# Binder substitutions against PTS mannose transporter subunit IIAB

The target is PTS mannose transporter subunit IIAB: MAIIATRIDGRLIHGQVANLWTTKLNIGRIMVIDDAVAQNDIEKQGLKLACPPGVKLSILPIEKAANNIKEGKYDSQRLLIVARRPENFLRLVEYGVELPELNVGNMSQTPETRSVTRSINVVDKDIADFDALAAKGVKLFAQMVPGDSPKDFMPLLDKVR

The starting minibinder is: SYSGYPYSLNKAELREALREAGAEERYLSEMVRVYRINGDDEATGRIYFKTEQDLNDFKEGLKRAVANLHARKRRKEAAQ

Structure prediction before any mutation:
């Protein structure tokens, strides 16, 4: 199957973490799904700079990514899909892509966020989107790096409800 | 410092590296903001590297990123 892993990372491709995950999972392609980033030349060049050597990079609007996946364009490849927020993955699922699980790796802190963990910071909309993903049967877990034991995410989220 | 990653760039050092790579002033602040986010530790605001060679390779990569960006922007401006 094309999709090997799906991960929320507020920094999208964080060089050290991206290297660990792509190596552990033998990833051939990182796919960034973000409508705004897909139209931003400066952000796209930054992501190209951050992408691990030997890993292909796609930066796509969410609906186009879903259509490409459903059409089988990546069936011979090992995909890691990355987005900044749960909304992006909820929209991917709503466009008809099956996601059995989702790694909540890192979500950036802002003045408006509350901390679920030191590395995972959310606003009320994120909580609603996580609830919607869980209601659709997506298993949510938190794991910063492959060497960590994964933790069930939804109990952690209860901390900030 | 970051454990095992003794080399780093802060915001000002990244700005200087981008200038050295040929970034035009009109794009410089946005490039600093964006490239720092994609490559740094959010807690410290620094980009970390394991070796001096990794730092130097990053700086060389900035030359390619700047050149590609400027070529793309010039094509868009010429098409207006």
């Amino acid at each position: 199957m094309a999709i090997i892993a799906t991960r929320i990372d507020g920094r999208l491709i964080h060089g050290q973490v991206a290297n660990l995950w792509t190596t552990k999972l033998n990833i051939g392609r990182i796919m960034v799904i973000d409508d705004a980033v897909a139209q931003n030349d400066i952000e796209k060049q930054g992501l190209k700079l951050a992408c691990p050597p030997g890993v292909k990079l796609s930066i796509l609007p969410i609906e186009k990514a879903a259509n490409n996946i459903k059409e089988g364009k990546y069936d011979s490849q090992r995909l890691l899909i990355v987005a900044r927020r749960p909304e992006n993955f909820l929209r991917l699922v709503e466009y008809g892509v099956e996601l059995p699980e989702l790694n909540v790796g890192n979500m950036s802190q802002t003045p408006e966020t509350r901390s679920v963990t030191r590395s995972i910071n959310v606003v009320d909309k994120d909580i609603a989107d996580f609830d919607a993903l869980a209601a659709k049967g997506v298993k949510l877990f938190a794991q910063m790096v492959p060497g960590d034991s994964p933790k069930d995410f939804m109990p952690l989220l209860d901390k900030v409800r | 410092s970051y454990s095992g990653y003794p080399y780093s760039l802060n915001k000002a050092e990244l700005r200087e590296a981008l200038r050295e790579a040929g970034a035009e002033e009109r794009y410089l602040s946005e490039m600093v903001r964006v490239y720092r986010i994609n490559g740094d530790d959010e807690a410290t605001g620094r980009i970390y590297f394991k070796t001096e060679q990794d730092l130097n390779d990053f700086k060389e990569g900035l030359k390619r990123a700047v050149a590609n960006l400027h070529a793309r922007k010039r094509r868009k401006e010429a098409a207006q």

All structures here are computed, and every effect on binding is predicted from them rather than measured.

## 1. N38L and D40G

What do N38L and D40G do to the minibinder's binding?

They are predicted to impair it severely. In the starting design, binder Asn38 only grazes the target, while Asp40 holds target Arg11 through a salt bridge and a backbone hydrogen bond. The candidate has no reliable bound structure. Losing the charge may matter, but the two effects cannot be separated. The start remains the reference, the design to beat.

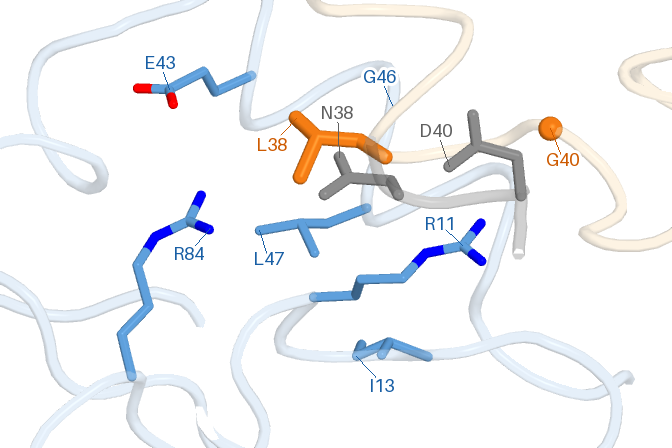
N38L and D40G near target Arg11, Gly46 and Leu47, with old side chains gray, new ones orange and target residues blue. The close-ups each come from a single predicted structure, whose polar contacts are dashed; the text counts only contacts that most of the models share.

## 2. M31V and R72W

How do M31V and R72W change affinity for the target?

Predicted affinity drops sharply. Binder Met31 originally rests against target Ile42, and binder Arg72 against target Asp41. Valine may be too short or tryptophan too bulky, but the candidate's placement is too uncertain to tell.

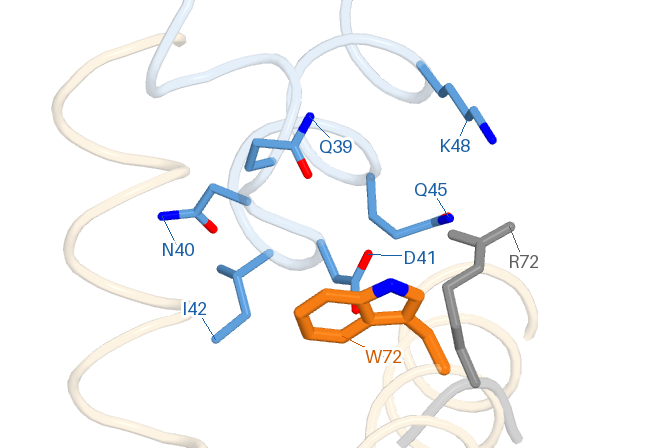
R72W overlaid on the reference pose, near target Asp41, Ile42 and Lys48.

## 3. R72L

Is R72L worth making?

Probably, yes: a gain in binding is predicted. Leucine keeps arginine's packing against target Asp41 and removes a positive charge beside target Lys48, which likely relieves repulsion. Binder Tyr35 also gains a hydrogen bond to the backbone of target Ile42, while binder Asn68 now packs and hydrogen-bonds with target Gln45. This candidate becomes the reference.

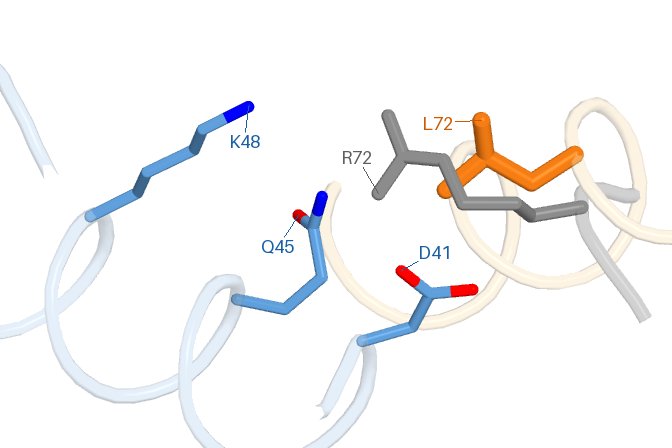
R72L beside target Asp41, Gln45 and Lys48.

## 4. A65L and L72S

What happens to binding with A65L and L72S?

It is predicted to weaken greatly, and no convincing complex emerges. Serine offers less surface than binder Leu72 to target Asp41, while leucine may crowd the spot where binder Ala65 brushes target Gln45. Either could be responsible.

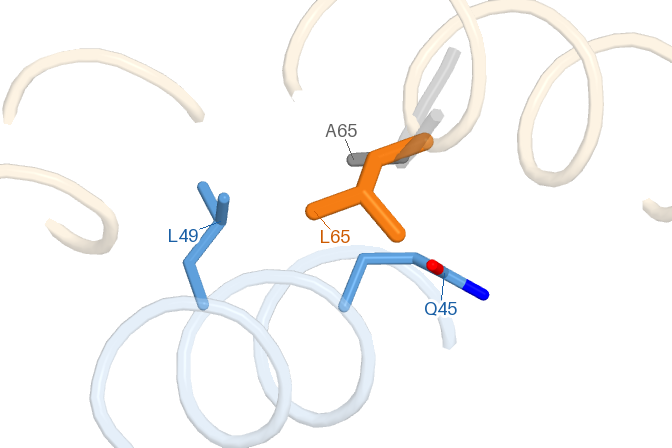
A65L beside target Gln45 and Leu49.

## 5. Y35N and A65F

How does affinity respond to Y35N and A65F?

It is expected to fall steeply. Binder Tyr35 lies against target Ile42 and Gly46, which asparagine may struggle to reach, and phenylalanine adds bulk near target Gln45. The candidate finds no dependable placement, so both explanations are tentative.

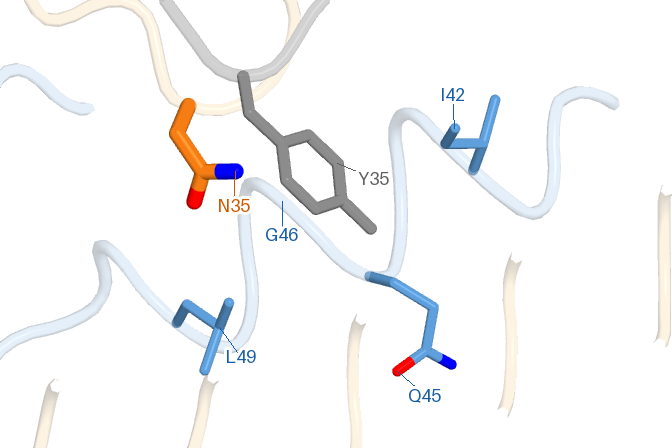
Y35N near target Ile42, Gln45, Gly46 and Leu49.

## 6. D40A

Would D40A pay off?

Probably not; binding is predicted to fall. Alanine preserves the backbone hydrogen bond to target Arg11, but binder Tyr35 loses target Ile42 and binder Leu69 loses target Gln45. Aspartate's charge plausibly helps near the arginine, even though this reference shows no steady salt bridge there.

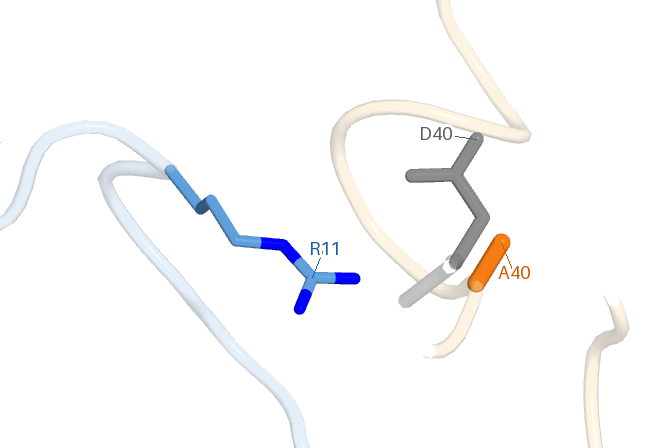
D40A beside target Arg11.

## 7. Y5L and L69F

What do Y5L and L69F do to binding?

They badly impair predicted binding, leaving no trustworthy bound arrangement. In the reference, binder Tyr5 has no lasting contact, whereas Leu69 nestles among target Asp41, Ile42 and Gln45. A rigid ring might fit there less well, though an indirect effect of Y5L remains possible.

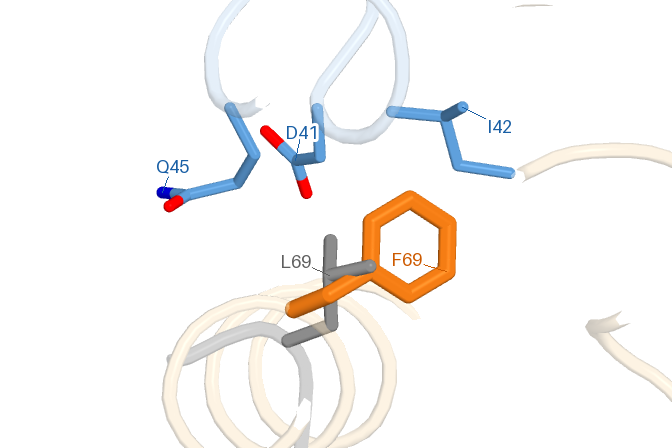
L69F overlaid on the reference pose, near target Asp41, Ile42 and Gln45.

## 8. Y35L and N38H

How do Y35L and N38H change affinity?

They lower computed affinity. Unlike the loosely engaged asparagine, binder His38 packs against target Leu12, Glu43 and Leu47 and hydrogen-bonds to target Arg11, Gly15 and Glu43. Binder Leu35 touches target Gly46 and Leu49 but lacks tyrosine's bond to target Ile42, and binder Asn68 releases target Gln45. The new polar contacts apparently fail to repay the losses.

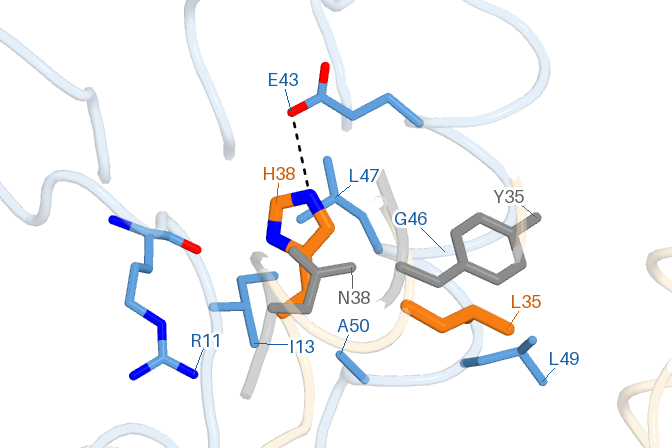
Y35L and N38H near target Arg11, Glu43, Gly46, Leu47 and Leu49.

## 9. N38L and G39F

Are N38L and G39F worth making?

Probably, yes: a large gain in binding is predicted. Two binder positions that only skimmed the surface now press against a target helix, Leu38 on target Gly46 and Leu47, and Phe39 on target Leu49 and Ala50. Binder Lys73 adds a salt bridge to target Asp41, although binder Tyr35 loses target Ile42 and binder Leu69 loses target Gln45.

Burying this nonpolar patch likely outweighs those losses, with the credit belonging to the pair. This candidate becomes the reference.

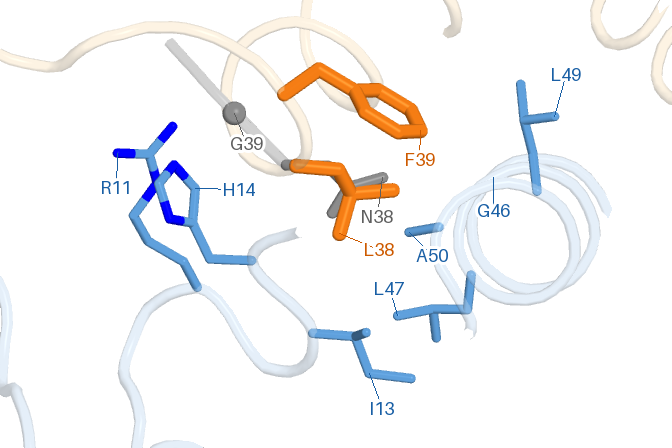
N38L and G39F near target Gly46, Leu47, Leu49 and Ala50.

## 10. E42Y

What effect does E42Y have on binding?

Modelled binding becomes much weaker, with no well-defined complex. Binder Glu42, in a loop, makes only glancing contact with target Arg11, so contacts do not explain so large a loss. Longer-range charge attraction may contribute.

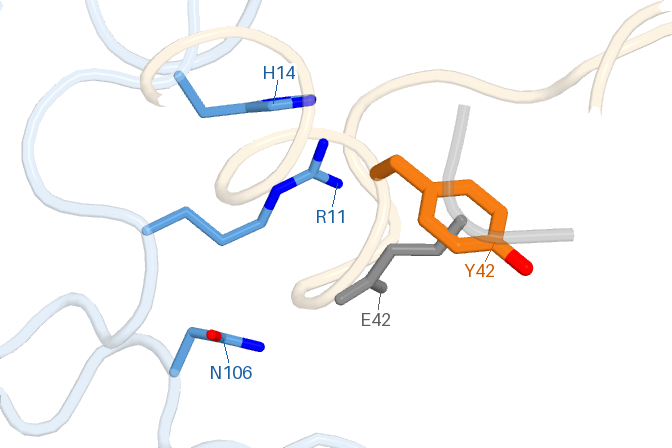
E42Y overlaid on the reference pose, near target Arg11, His14 and Asn106.

## 11. R33T and L62E

Which way do R33T and L62E move affinity?

Sharply down, by prediction. Binder Thr33 loses arginine's faint contact with target Glu43, and binder Glu62 puts a possibly unwelcome charge near nonpolar target Leu49. The binder shifts, parting its Tyr35 from target Gly46 and its Asn68 from target Gln45.

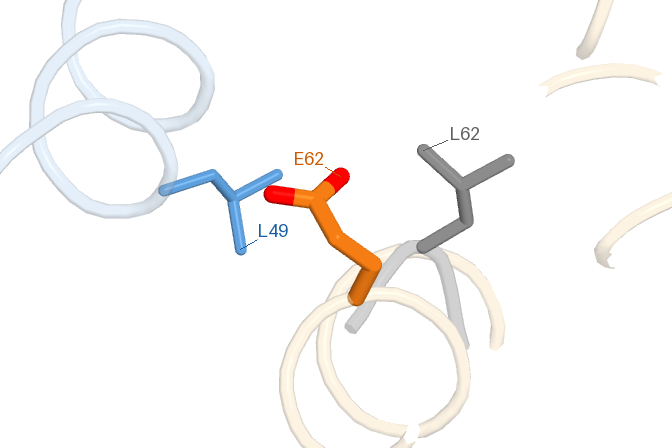
L62E beside target Leu49.

## 12. N68R and L69F

Is there a case for N68R and L69F?

Probably not; weaker binding is expected. Binder Phe69 keeps leucine's contacts with target Asp41 and Ile42, but binder Arg68 gives up asparagine's hydrogen bond and packing with target Gln45. The salt bridge from binder Asp40 to target Arg11 also disappears. New contacts, including binder Tyr5 with target Gln16, seem insufficient to compensate.

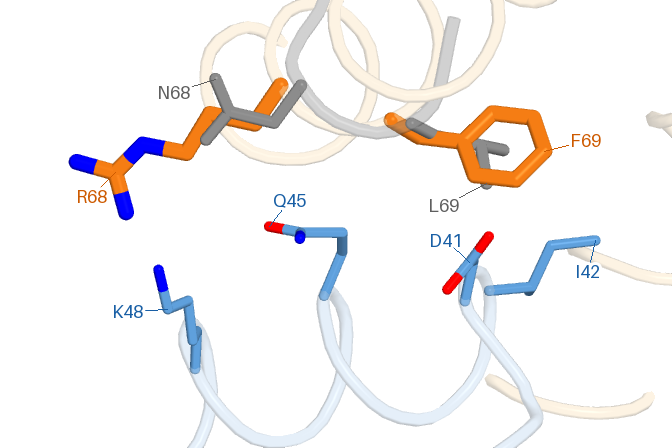
N68R and L69F near target Asp41, Ile42, Gln45 and Lys48.

## 13. L38H and F39M

What do L38H and F39M do to binding?

They are predicted to weaken it greatly. Binder His38 again hydrogen-bonds to target Glu43 and the loop around target Arg11, while binder Met39 touches target Gly46 and Leu49 but misses Ala50. Stripping water from histidine may cost more than its bonds return, and losing the phenyl ring may add to the penalty.

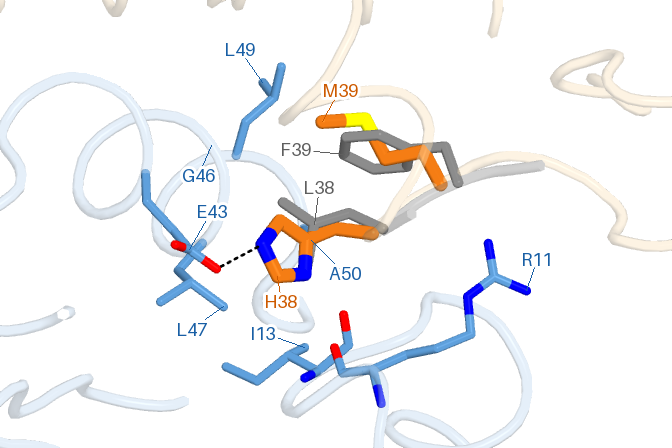
L38H and F39M near target Arg11, Glu43, Gly46, Leu49 and Ala50.

## 14. F39V and E42H

How do F39V and E42H change affinity?

Computed affinity falls a long way, and the binder sits differently. Neither new residue holds a lasting contact. Valine is probably too short to replace binder Phe39 on target Leu49 and Ala50, and histidine removes a negative charge near target Arg11.

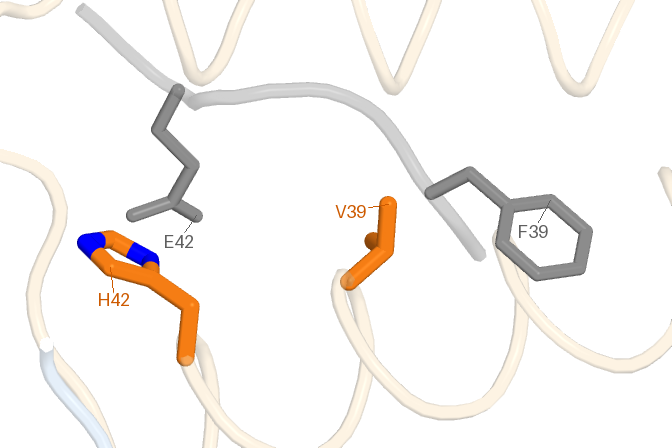
F39V and E42H, with the reference binder overlaid on the candidate's pose.

## 15. A65M

Is A65M worthwhile?

Probably not; a large loss of binding is predicted. Methionine packs against target Gln45, which alanine hardly reaches, and binder Tyr35 and Leu69 recover earlier contacts. Binder Lys73 loses its salt bridge to target Asp41, but the contacts scarcely explain the outcome. Crowding is one possibility.

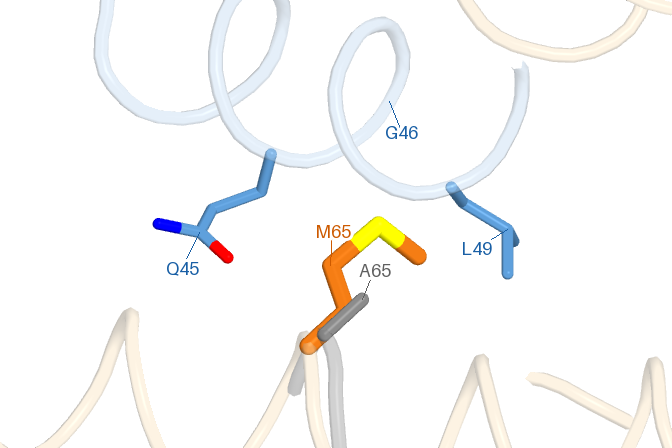
A65M near target Gln45, Gly46 and Leu49.

## 16. Y35M and L72I

What happens to binding with Y35M and L72I?

It is predicted to improve. Binder Met35 keeps tyrosine's contact with target Gly46 but not Leu49, and binder Ile72 stays against target Asp41. Binder Leu69 regains target Gln45, while binder Lys73 loses its salt bridge. The helices may settle together more comfortably, though the contacts give no clear reason. Both substitutions are kept.

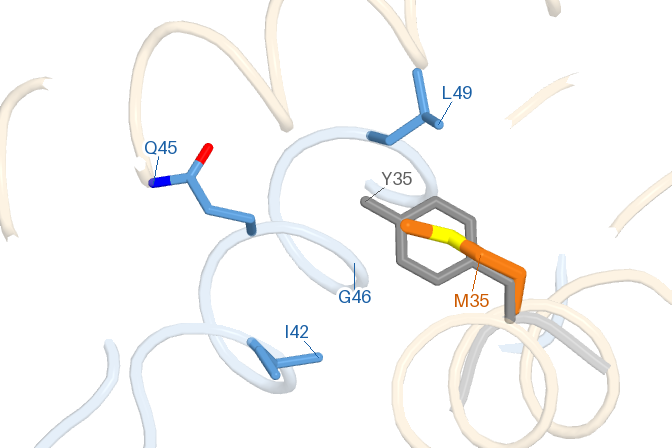
Y35M near target Ile42, Gln45, Gly46 and Leu49.

## What this target wants

Candidate 16, carrying Y35M, N38L, G39F and R72I, is the best overall, with a confidently modelled interface and far better predicted binding than the start: SYSGYPYSLNKAELREALREAGAEERYLSEMVRVMRILFDDEATGRIYFKTEQDLNDFKEGLKRAVANLHAIKRRKEAAQ

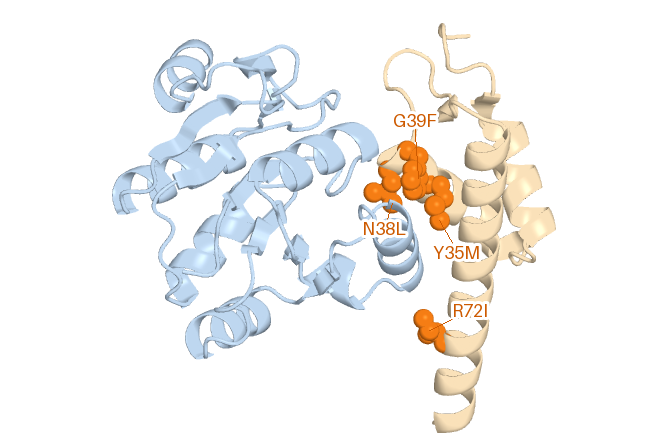
The final complex, with the target pale blue, the binder pale orange and side chains changed from the start as orange spheres.

The predictions favor nonpolar cover for the target helix spanning Asp41 to Ala50. Binder Leu38 and Phe39 supply an aliphatic and aromatic pair, with Met35 on target Gly46 and binder Phe58 on target Leu49. Binder Tyr27, Glu30, Met31, Val34 and Leu69 surround target Ile42, and position 72 suits leucine or isoleucine over a positive charge near target Lys48.

The favored polar anchors are binder Asp40 with target Arg11, binder Asn68 with target Gln45, and binder Lys76 with target Asp41. The backbones of binder Arg36 and Ile37 also hold target Arg11.

Single substitutions argue against removing the binder's acids at 40 and 42 or enlarging Ala65. Paired ones caution, less directly, against histidine at 38, smaller replacements for Phe39, charge at 62 or 68, and phenylalanine at 69. Extra contacts alone do not ensure stronger predicted binding.